Nanobody variants against shikimate kinase

The starting design is a 126-residue nanobody (VHH) modelled against shikimate kinase from the Terrabacteria group, with its CDR3 loop lying along a target strand flanked by helices. All structures and outcomes here are computed, and none has been confirmed by experiment.

Target sequence: MRIYLIGMPGSGKSTIGKKLAEKLNVNYIDLDDFIAERNMMFIEDIINQYGEQVFREKETEALMALTDFHGVVATGGGVVTVKKNKAIMDGVKVYLDTPIDTIKVRLENSFQRPLLKQTSLEELYDKRFLKYQDFADIIISNHDTVTACVERILKAIEVK

Starting design: EVQLVESGGGLVQAGGSLRLFCAASGFTYDDFVSAWLRQAPGKRREWVADIFLGGKTNYADSVKDRFTISRDNAKNTVSLQMNSLKPEDTAIYFCARAEGGVIKSLLKQESGYDYWGQGTQVTVSS

Predicted structure:
């Protein structure tokens, strides 16, 4: 069983993903960490040195390398911008729909992401919202506690 | 206990406008997915429009550019502005809400929603 978490940067994919994996007693992997390990470079360095298109190619390659992985995969916020990734992500795709104001607060208290330096969070959301919905099998509101959000995911997966 | 109550229905001539309201109470948050569905005489309920957490909206092709779904957080209401009404829009309109976790393929179906209002009648005369 492979579960993908998709959603905006700062939507809680890592935190929710780790707790979900713990509750399901399965492995957890962060796709951006996996890309960095595969290429022996930080994501920021890949983007700064080779550009976003090369990063997206490495992201797709990393998704293809996970065909034997069983567990929870937290993806980068831009994974949905490459249409072919939808088919390559052949597990249950869970969209974490986190309020934009909640994301803003979280990002104010964290290290700045490279893709957010040049684009407002609202503009990024406007460009990606329909793509997240298109990729998703399940859409989960992430407006409250980690525990509550994980329970909603578990309930929705059980119905499926 | 959660409750959804529709209002604003009535009789209107073709080409006219109506605004429906859905008041929500008993929810800890009021912004999962809220939707309007409608049931014409002798037909199954059909999805009309929805609004997601963060304010993004989707519409059925039959109502696109004529209907507008919106949310008023201060009043804890979701509304449906219906313009350029046609006799084919005659139906009972239901407010519905999905509790924080939805299967996307079911959002355009009755089975995708957890909570329902009682419905409000909209009748469009020719």
């Amino acid at each position: 069983m492979r579960i993908y978490l998709i959603g905006m940067p700062g939507s809680g994919k890592s935190t929710i993903g780790k707790k979900l994996a713990e509750k399901l007693n399965v492995n957890y992997i962060d796709l951006d960490d996996f890309i960095a390990e595969r290429n022996m470079m930080f994501i920021e360095d890949i983007i700064n040195q080779y550009g976003e298109q090369v990063f997206r190619e490495k992201e797709t390659e990393a998704l293809m390398a996970l065909t034997d992985f069983h567990g929870v995969v937290a993806t980068g916020g831009g994974v949905v911008t490459v249409k072919k990734n939808k088919a390559i992500m052949d597990g249950v795709k869970v969209y974490l729909d986190t309020p934009i104001d909640t994301i803003k607060v979280r990002l104010e208290n964290s290290f700045q992401r490279p893709l957010l330096k040049q684009t407002s969070l609202e503009e990024l959301y406007d460009k990606r919202f329909l793509k997240y919905q298109d990729f998703a099998d399940i859409i989960i509101s992430n407006h409250d506690t980690v525990t509550a959000c994980v329970e909603r995911i578990l309930k929705a997966i059980e119905v499926k | 206990e959660v409750q959804l109550v529709e209002s604003g229905g009535g009789l209107v001539q073709a080409g006219g406008s109506l605004r429906l309201f859905c008041a929500a109470s008993g929810f800890t948050y009021d912004d999962f997915v809220s939707a309007w569905l409608r049931q014409a005489p002798g037909k199954r309920r059909e999805w009309v429009a929805d609004i997601f957490l963060g304010g993004k909206t989707n519409y059925a092709d039959s109502v696109k550019d004529r209907f507008t779904i919106s949310r008023d957080n201060a009043k804890n209401t979701v509304s449906l502005q219906m313009n350029s009404l046609k006799p084919e829009d005659t139906a009972i309109y239901f407010c519905a809400r999905a509790e924080g976790g939805v299967i996307k393929s079911l959002l355009k179906q009755e089975s995708g929603y957890d909570y329902w209002g009682q419905g409000t009648q909209v009748t469009v005369s020719s």

Numbering is sequential along each chain and follows no antibody scheme. In CDR3, binder G100, V102 and K104 form backbone hydrogen bonds with target S141, I139 and D137, respectively. In CDR2, binder F52 rests against target F129, Q133 and I139, while binder K56 forms a salt bridge with target D126. Binder F32, in CDR1, touches target S141. Each trial mutates the best binder so far, called the parent, and is compared with it.

Q: What does G100E, in CDR3, do?

A: Predicted binding is essentially unchanged. The glutamate keeps the backbone bond to target S141 and adds a hydrogen bond to target H143 and a salt bridge with target R152. It also sits near the like charge of target D144, and binder V102 and I103 lose hydrophobic contacts, which may offset the gains. The parent stays.

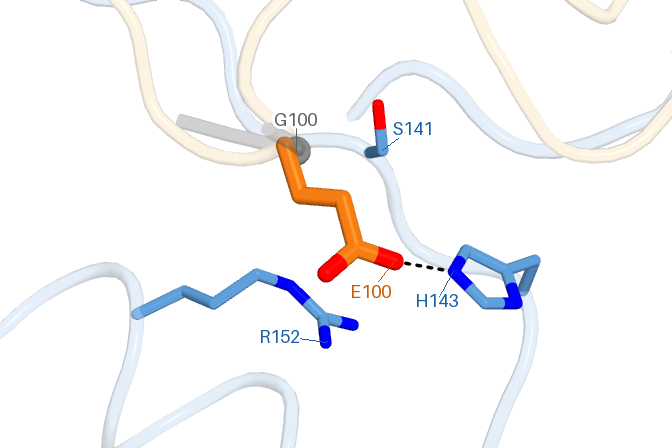
G100E is shown with target S141, H143 and R152, with the old side chain gray, the new one orange and target residues blue. These views use one predicted model apiece and draw its polar contacts as dashes; the text counts only contacts that most of the models share.

Q: How does F52D+K56N, in CDR2, fare?

A: The pair is disfavored by the calculation and is dropped. The variant cannot be placed reliably, so its contacts are unknown. Losing the ring against target F129 and I139 could matter, as could losing the salt bridge to target D126.

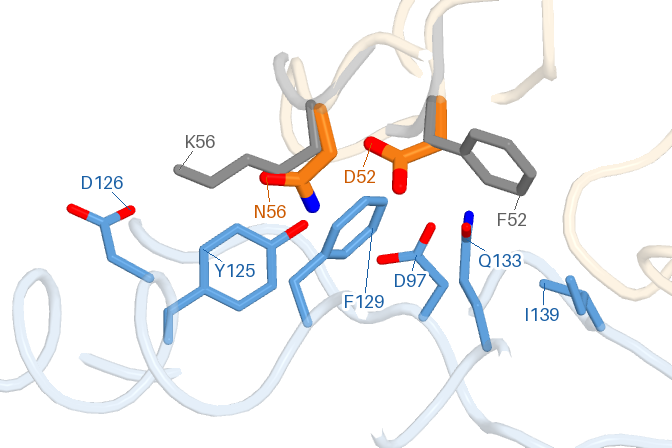
F52D+K56N is laid onto the parent's pose beside target D126, F129, Q133 and I139.

Q: What follows from G100Y?

A: Predicted affinity is lower, and the mutation is not kept. No dependable pose emerges. A rigid ring may be hard to accommodate where the binder backbone pairs with target S141.

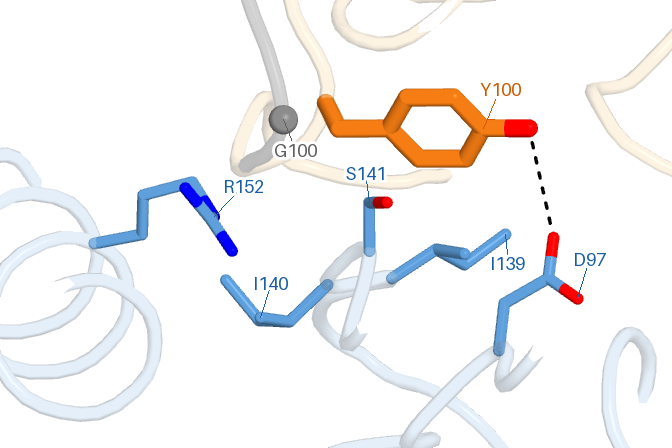
G100Y is shown near target I140, S141 and R152.

Q: What is the effect of Y29E+G101V, in CDR1 and CDR3?

A: This variant is predicted to bind better and becomes the parent. Binder G101 only grazes the target, whereas valine settles against target I140, plausibly adding hydrophobic contact from a residue suited to an extended backbone. Binder Y29 brushes target H143, and E29 has no steady partner here. Binder V102 and K104 lose their packing against target I139. Neither mutation is tested alone, so the credit belongs to the pair.

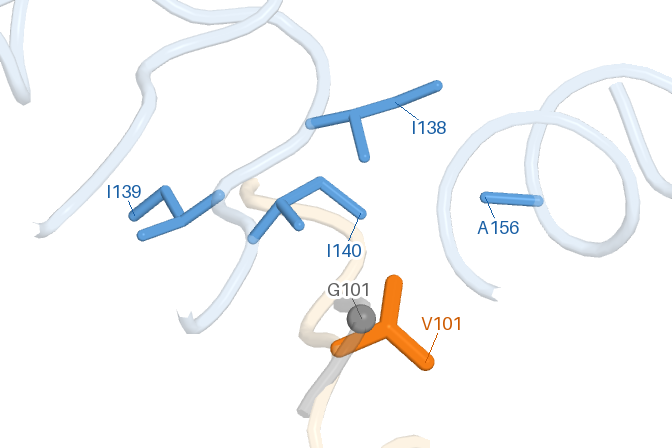
G101V is shown with target I138, I139, I140 and A156.

Q: How does V102W, in CDR3, compare with the parent?

A: Predicted binding is greatly reduced, so valine stays. Binder V102 pairs its backbone with target I139, and the variant has no trustworthy pose. The bulky indole may prevent the two backbones from meeting.

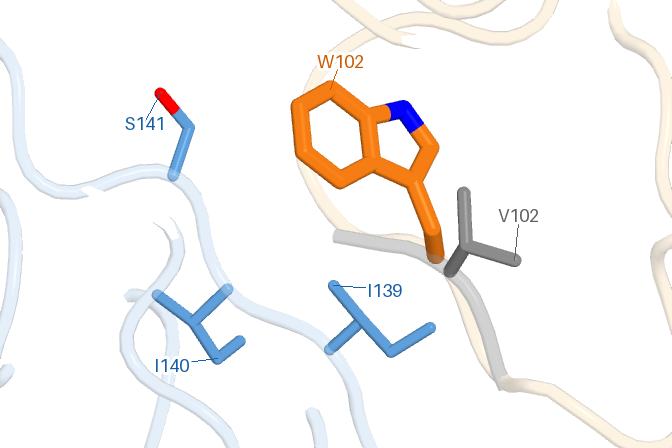
V102W is shown beside target I139, I140 and S141.

Q: What happens with F32H, in CDR1?

A: It is predicted to be deleterious and is set aside. In this parent, binder F32 lies against target D97, I139, I140 and S141. Histidine keeps those neighbors and adds a hydrogen bond to D97, so the contacts do not readily explain the loss.

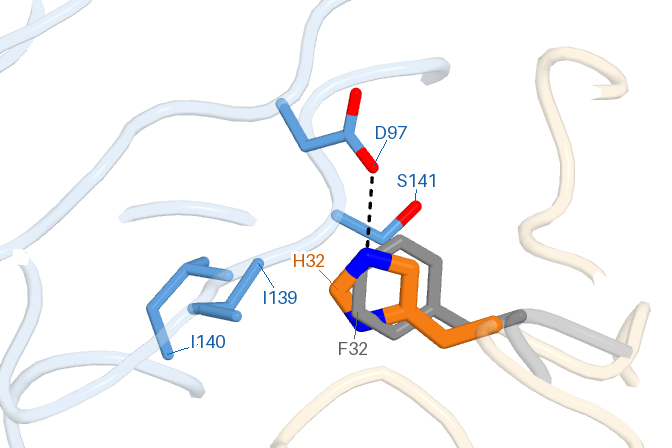
F32H is shown among target D97, I139, I140 and S141.

Q: What does F52L+G100Y do?

A: The variant is predicted to bind worse, and the parent stands. Binder position 52 trades target I139 for Q133, while Y100 keeps the backbone bond to target S141 and leans on target H143. The pose shifts, and binder F32 loses target D97, I139 and I140. Tyrosine at 100 is also disfavored in the starting design, though the leucine may contribute here.

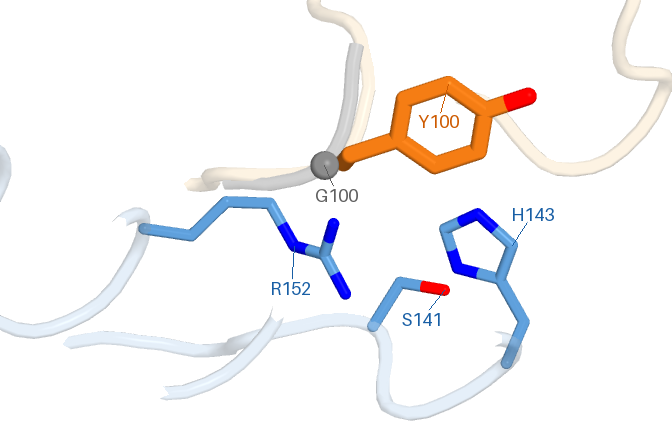
G100Y is shown with target S141, H143 and R152.

Q: How does K104R, in CDR3, fare?

A: It is predicted to be neutral, and lysine is retained. Arginine preserves the hydrogen bonds to the backbone of target Q133 and D137, loses the one to D134, and adds contact with A136 and I139. Either long, positive side chain seems to suit this cluster of backbone carbonyls.

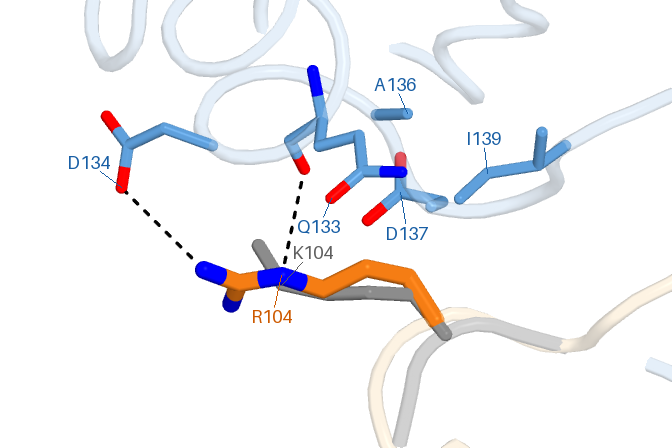
K104R is shown with target Q133, D134, A136, D137 and I139.

Q: What is the result of V101R?

A: Predicted affinity is lower, so the parent is unchanged. The side chain leaves target I140 for R152, K155 and A156 on the neighboring helix. Placing a positive charge beside the target's arginine and lysine is a likely cost.

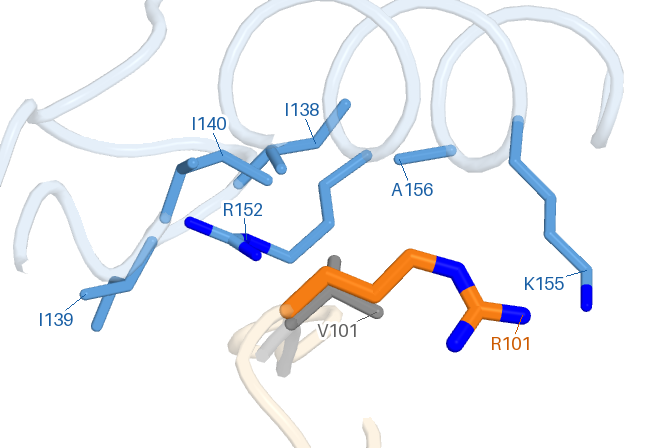
V101R is shown with target I140, R152, K155 and A156.

Q: And V101L?

A: Predicted binding is about the same, and valine stays. Leucine also leaves target I140, reaching R152 and A156, but it carries no charge. This suggests that the arginine's penalty comes more from its chemistry than from losing I140.

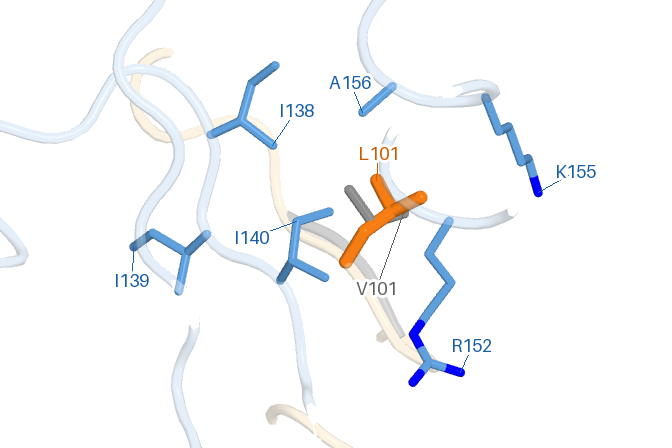
V101L is shown with target I140, R152, K155 and A156.

Q: What comes of V101G+V102L?

A: The pair is strongly disfavored by the calculation and is discarded. Glycine makes only glancing contact with target I140, while leucine keeps the backbone bond to target I139. Lost packing and a more flexible loop are plausible causes, but a cost from the leucine cannot be excluded.

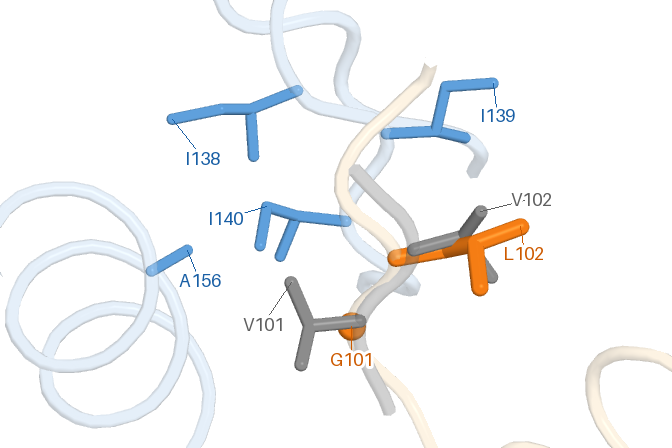
V101G+V102L is shown beside target I138, I139, I140 and A156.

Q: How does F32D+K104I compare?

A: Predicted affinity is far lower, and neither mutation is kept. The variant's placement is uncertain. Aspartate would put a negative charge where binder F32 meets target D97 and I139, and the isoleucine side chain cannot donate lysine's hydrogen bonds to target Q133 and D134. Either change could be responsible.

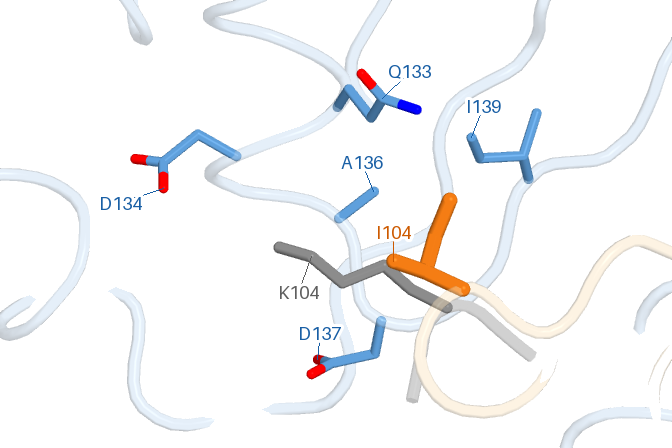
K104I is shown with target Q133, D134, A136 and D137.

Q: What does G100I+V101S do?

A: This variant is predicted to bind much worse and is dropped. It yields no reliable pose. A branched residue at 100 may disturb the backbone pairing with target S141, and serine offers target I140 less hydrophobic surface than valine does.

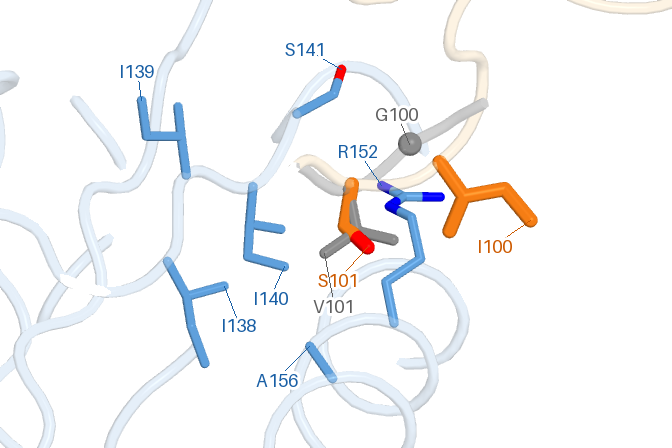
G100I+V101S is shown near target I140, S141, R152 and A156.

Q: What is the effect of G100S?

A: It is predicted to be strongly deleterious, so glycine remains. The parent's backbone bonds to target S141 here, but the variant has no settled pose to explain the loss. Bulk alone is an unlikely cause, since the larger glutamate is tolerated in the starting design.

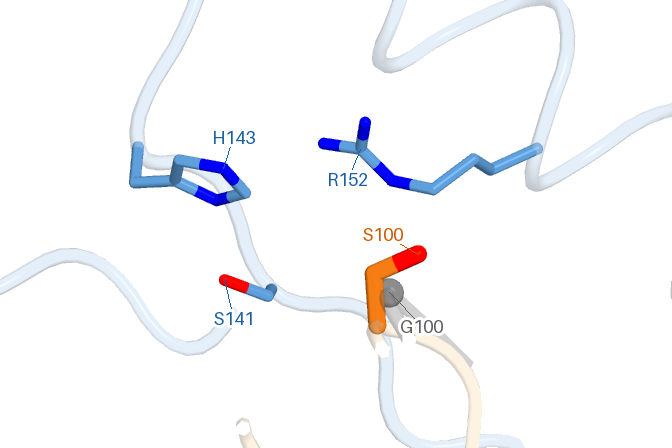
G100S is shown with target S141, H143 and R152.

Q: How does D30N+I103V, in CDR1 and CDR3, fare?

A: Predicted binding is roughly unchanged, and the parent stays. Binder position 30 gives up a faint contact with target H143. The shorter side chain at 103 loses target V159 and only skims D137. Neither lost contact appears essential.

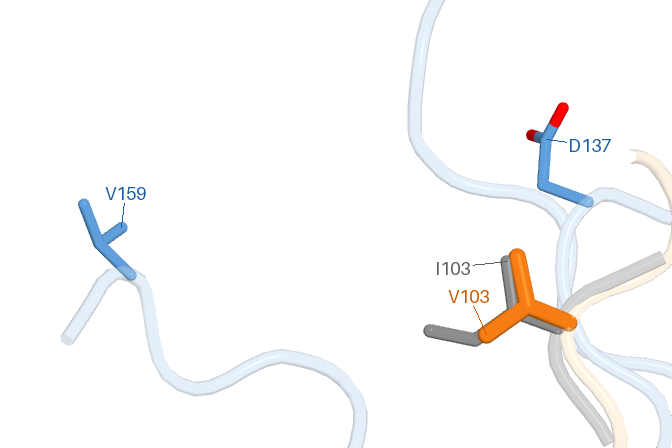
I103V is shown with target D137 and V159.

Q: What happens with L53R+G100E, in CDR2 and CDR3?

A: Predicted affinity is much higher, and this variant becomes the parent. Binder L53 touches target H143, whereas R53 forms a salt bridge with target D97 and lies against F129. Binder E100 keeps the backbone bond to target S141, hydrogen-bonds to H143 and contacts R152. The pose shifts: binder F32 leaves target I140 and S141 for Y95, F129 and Q133, and binder K56 loses its salt bridge. G100E alone is neutral in the starting design, which hints that the arginine or the combination matters, but L53R is never tested alone.

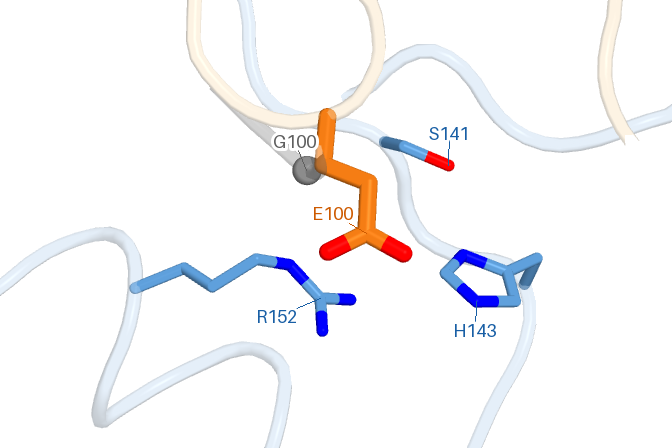
G100E is shown with target S141, H143 and R152.

Q: What does F32T do?

A: It is favored by the calculation and is kept. The phenylalanine touches target Y95, D97, F129, Q133 and I139, while threonine retains only I139. Binder R53 gains a backbone hydrogen bond to target Q133. In the shifted pose, the smaller residue may leave more room for the arginine, which also uses target D97 and F129.

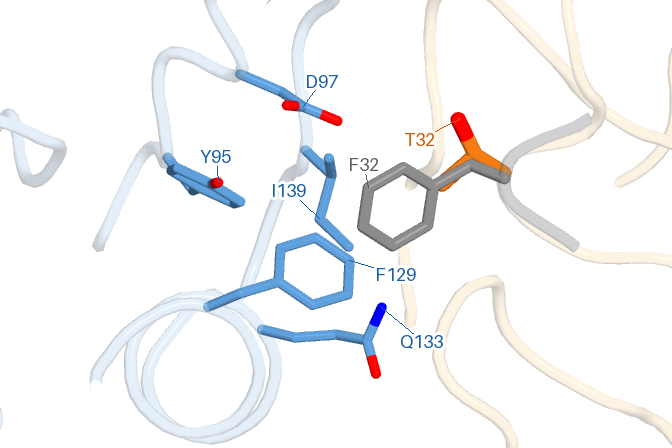
F32T is shown among target Y95, D97, F129, Q133 and I139.

The best design overall carries Y29E+F32T+L53R+G100E+G101V. It is predicted to bind far better than the start, and its interface is modelled with confidence.

Final design: EVQLVESGGGLVQAGGSLRLFCAASGFTEDDTVSAWLRQAPGKRREWVADIFRGGKTNYADSVKDRFTISRDNAKNTVSLQMNSLKPEDTAIYFCARAEEVVIKSLLKQESGYDYWGQGTQVTVSS

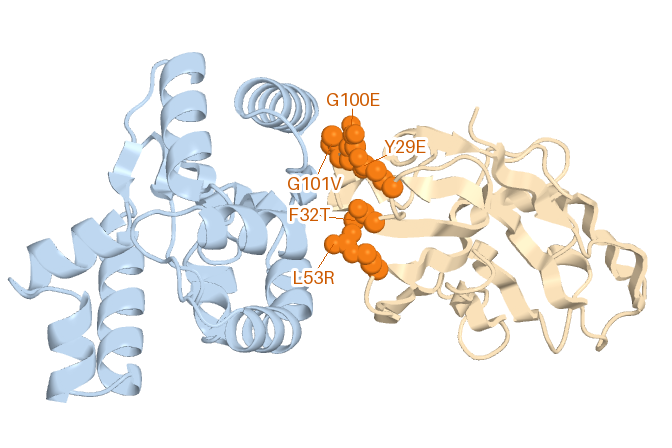
The final complex is shown with the target pale blue, the binder pale orange and the side chains that differ from the start as orange spheres.

For this target, the predictions favor a CDR3 that pairs its backbone with target D137, I139 and S141. Along that stretch they favor glutamate at binder position 100, facing target H143 and R152, then valine or leucine at 101, a compact valine at 102, and lysine or arginine at 104 to meet the backbone around target Q133. Outside CDR3, they favor arginine at 53 against target D97, in combination with E100, and in that setting a small threonine at 32. Phenylalanine remains the preferred residue at 52, against target Q133 and I139, although its replacements are tested only in pairs.

The predictions argue against serine or tyrosine at binder position 100, arginine at 101, tryptophan at 102 and histidine at 32. They also disfavor combinations that strip the hydrophobic side chain from 101, or that put aspartate at 32 while removing the positive charge at 104.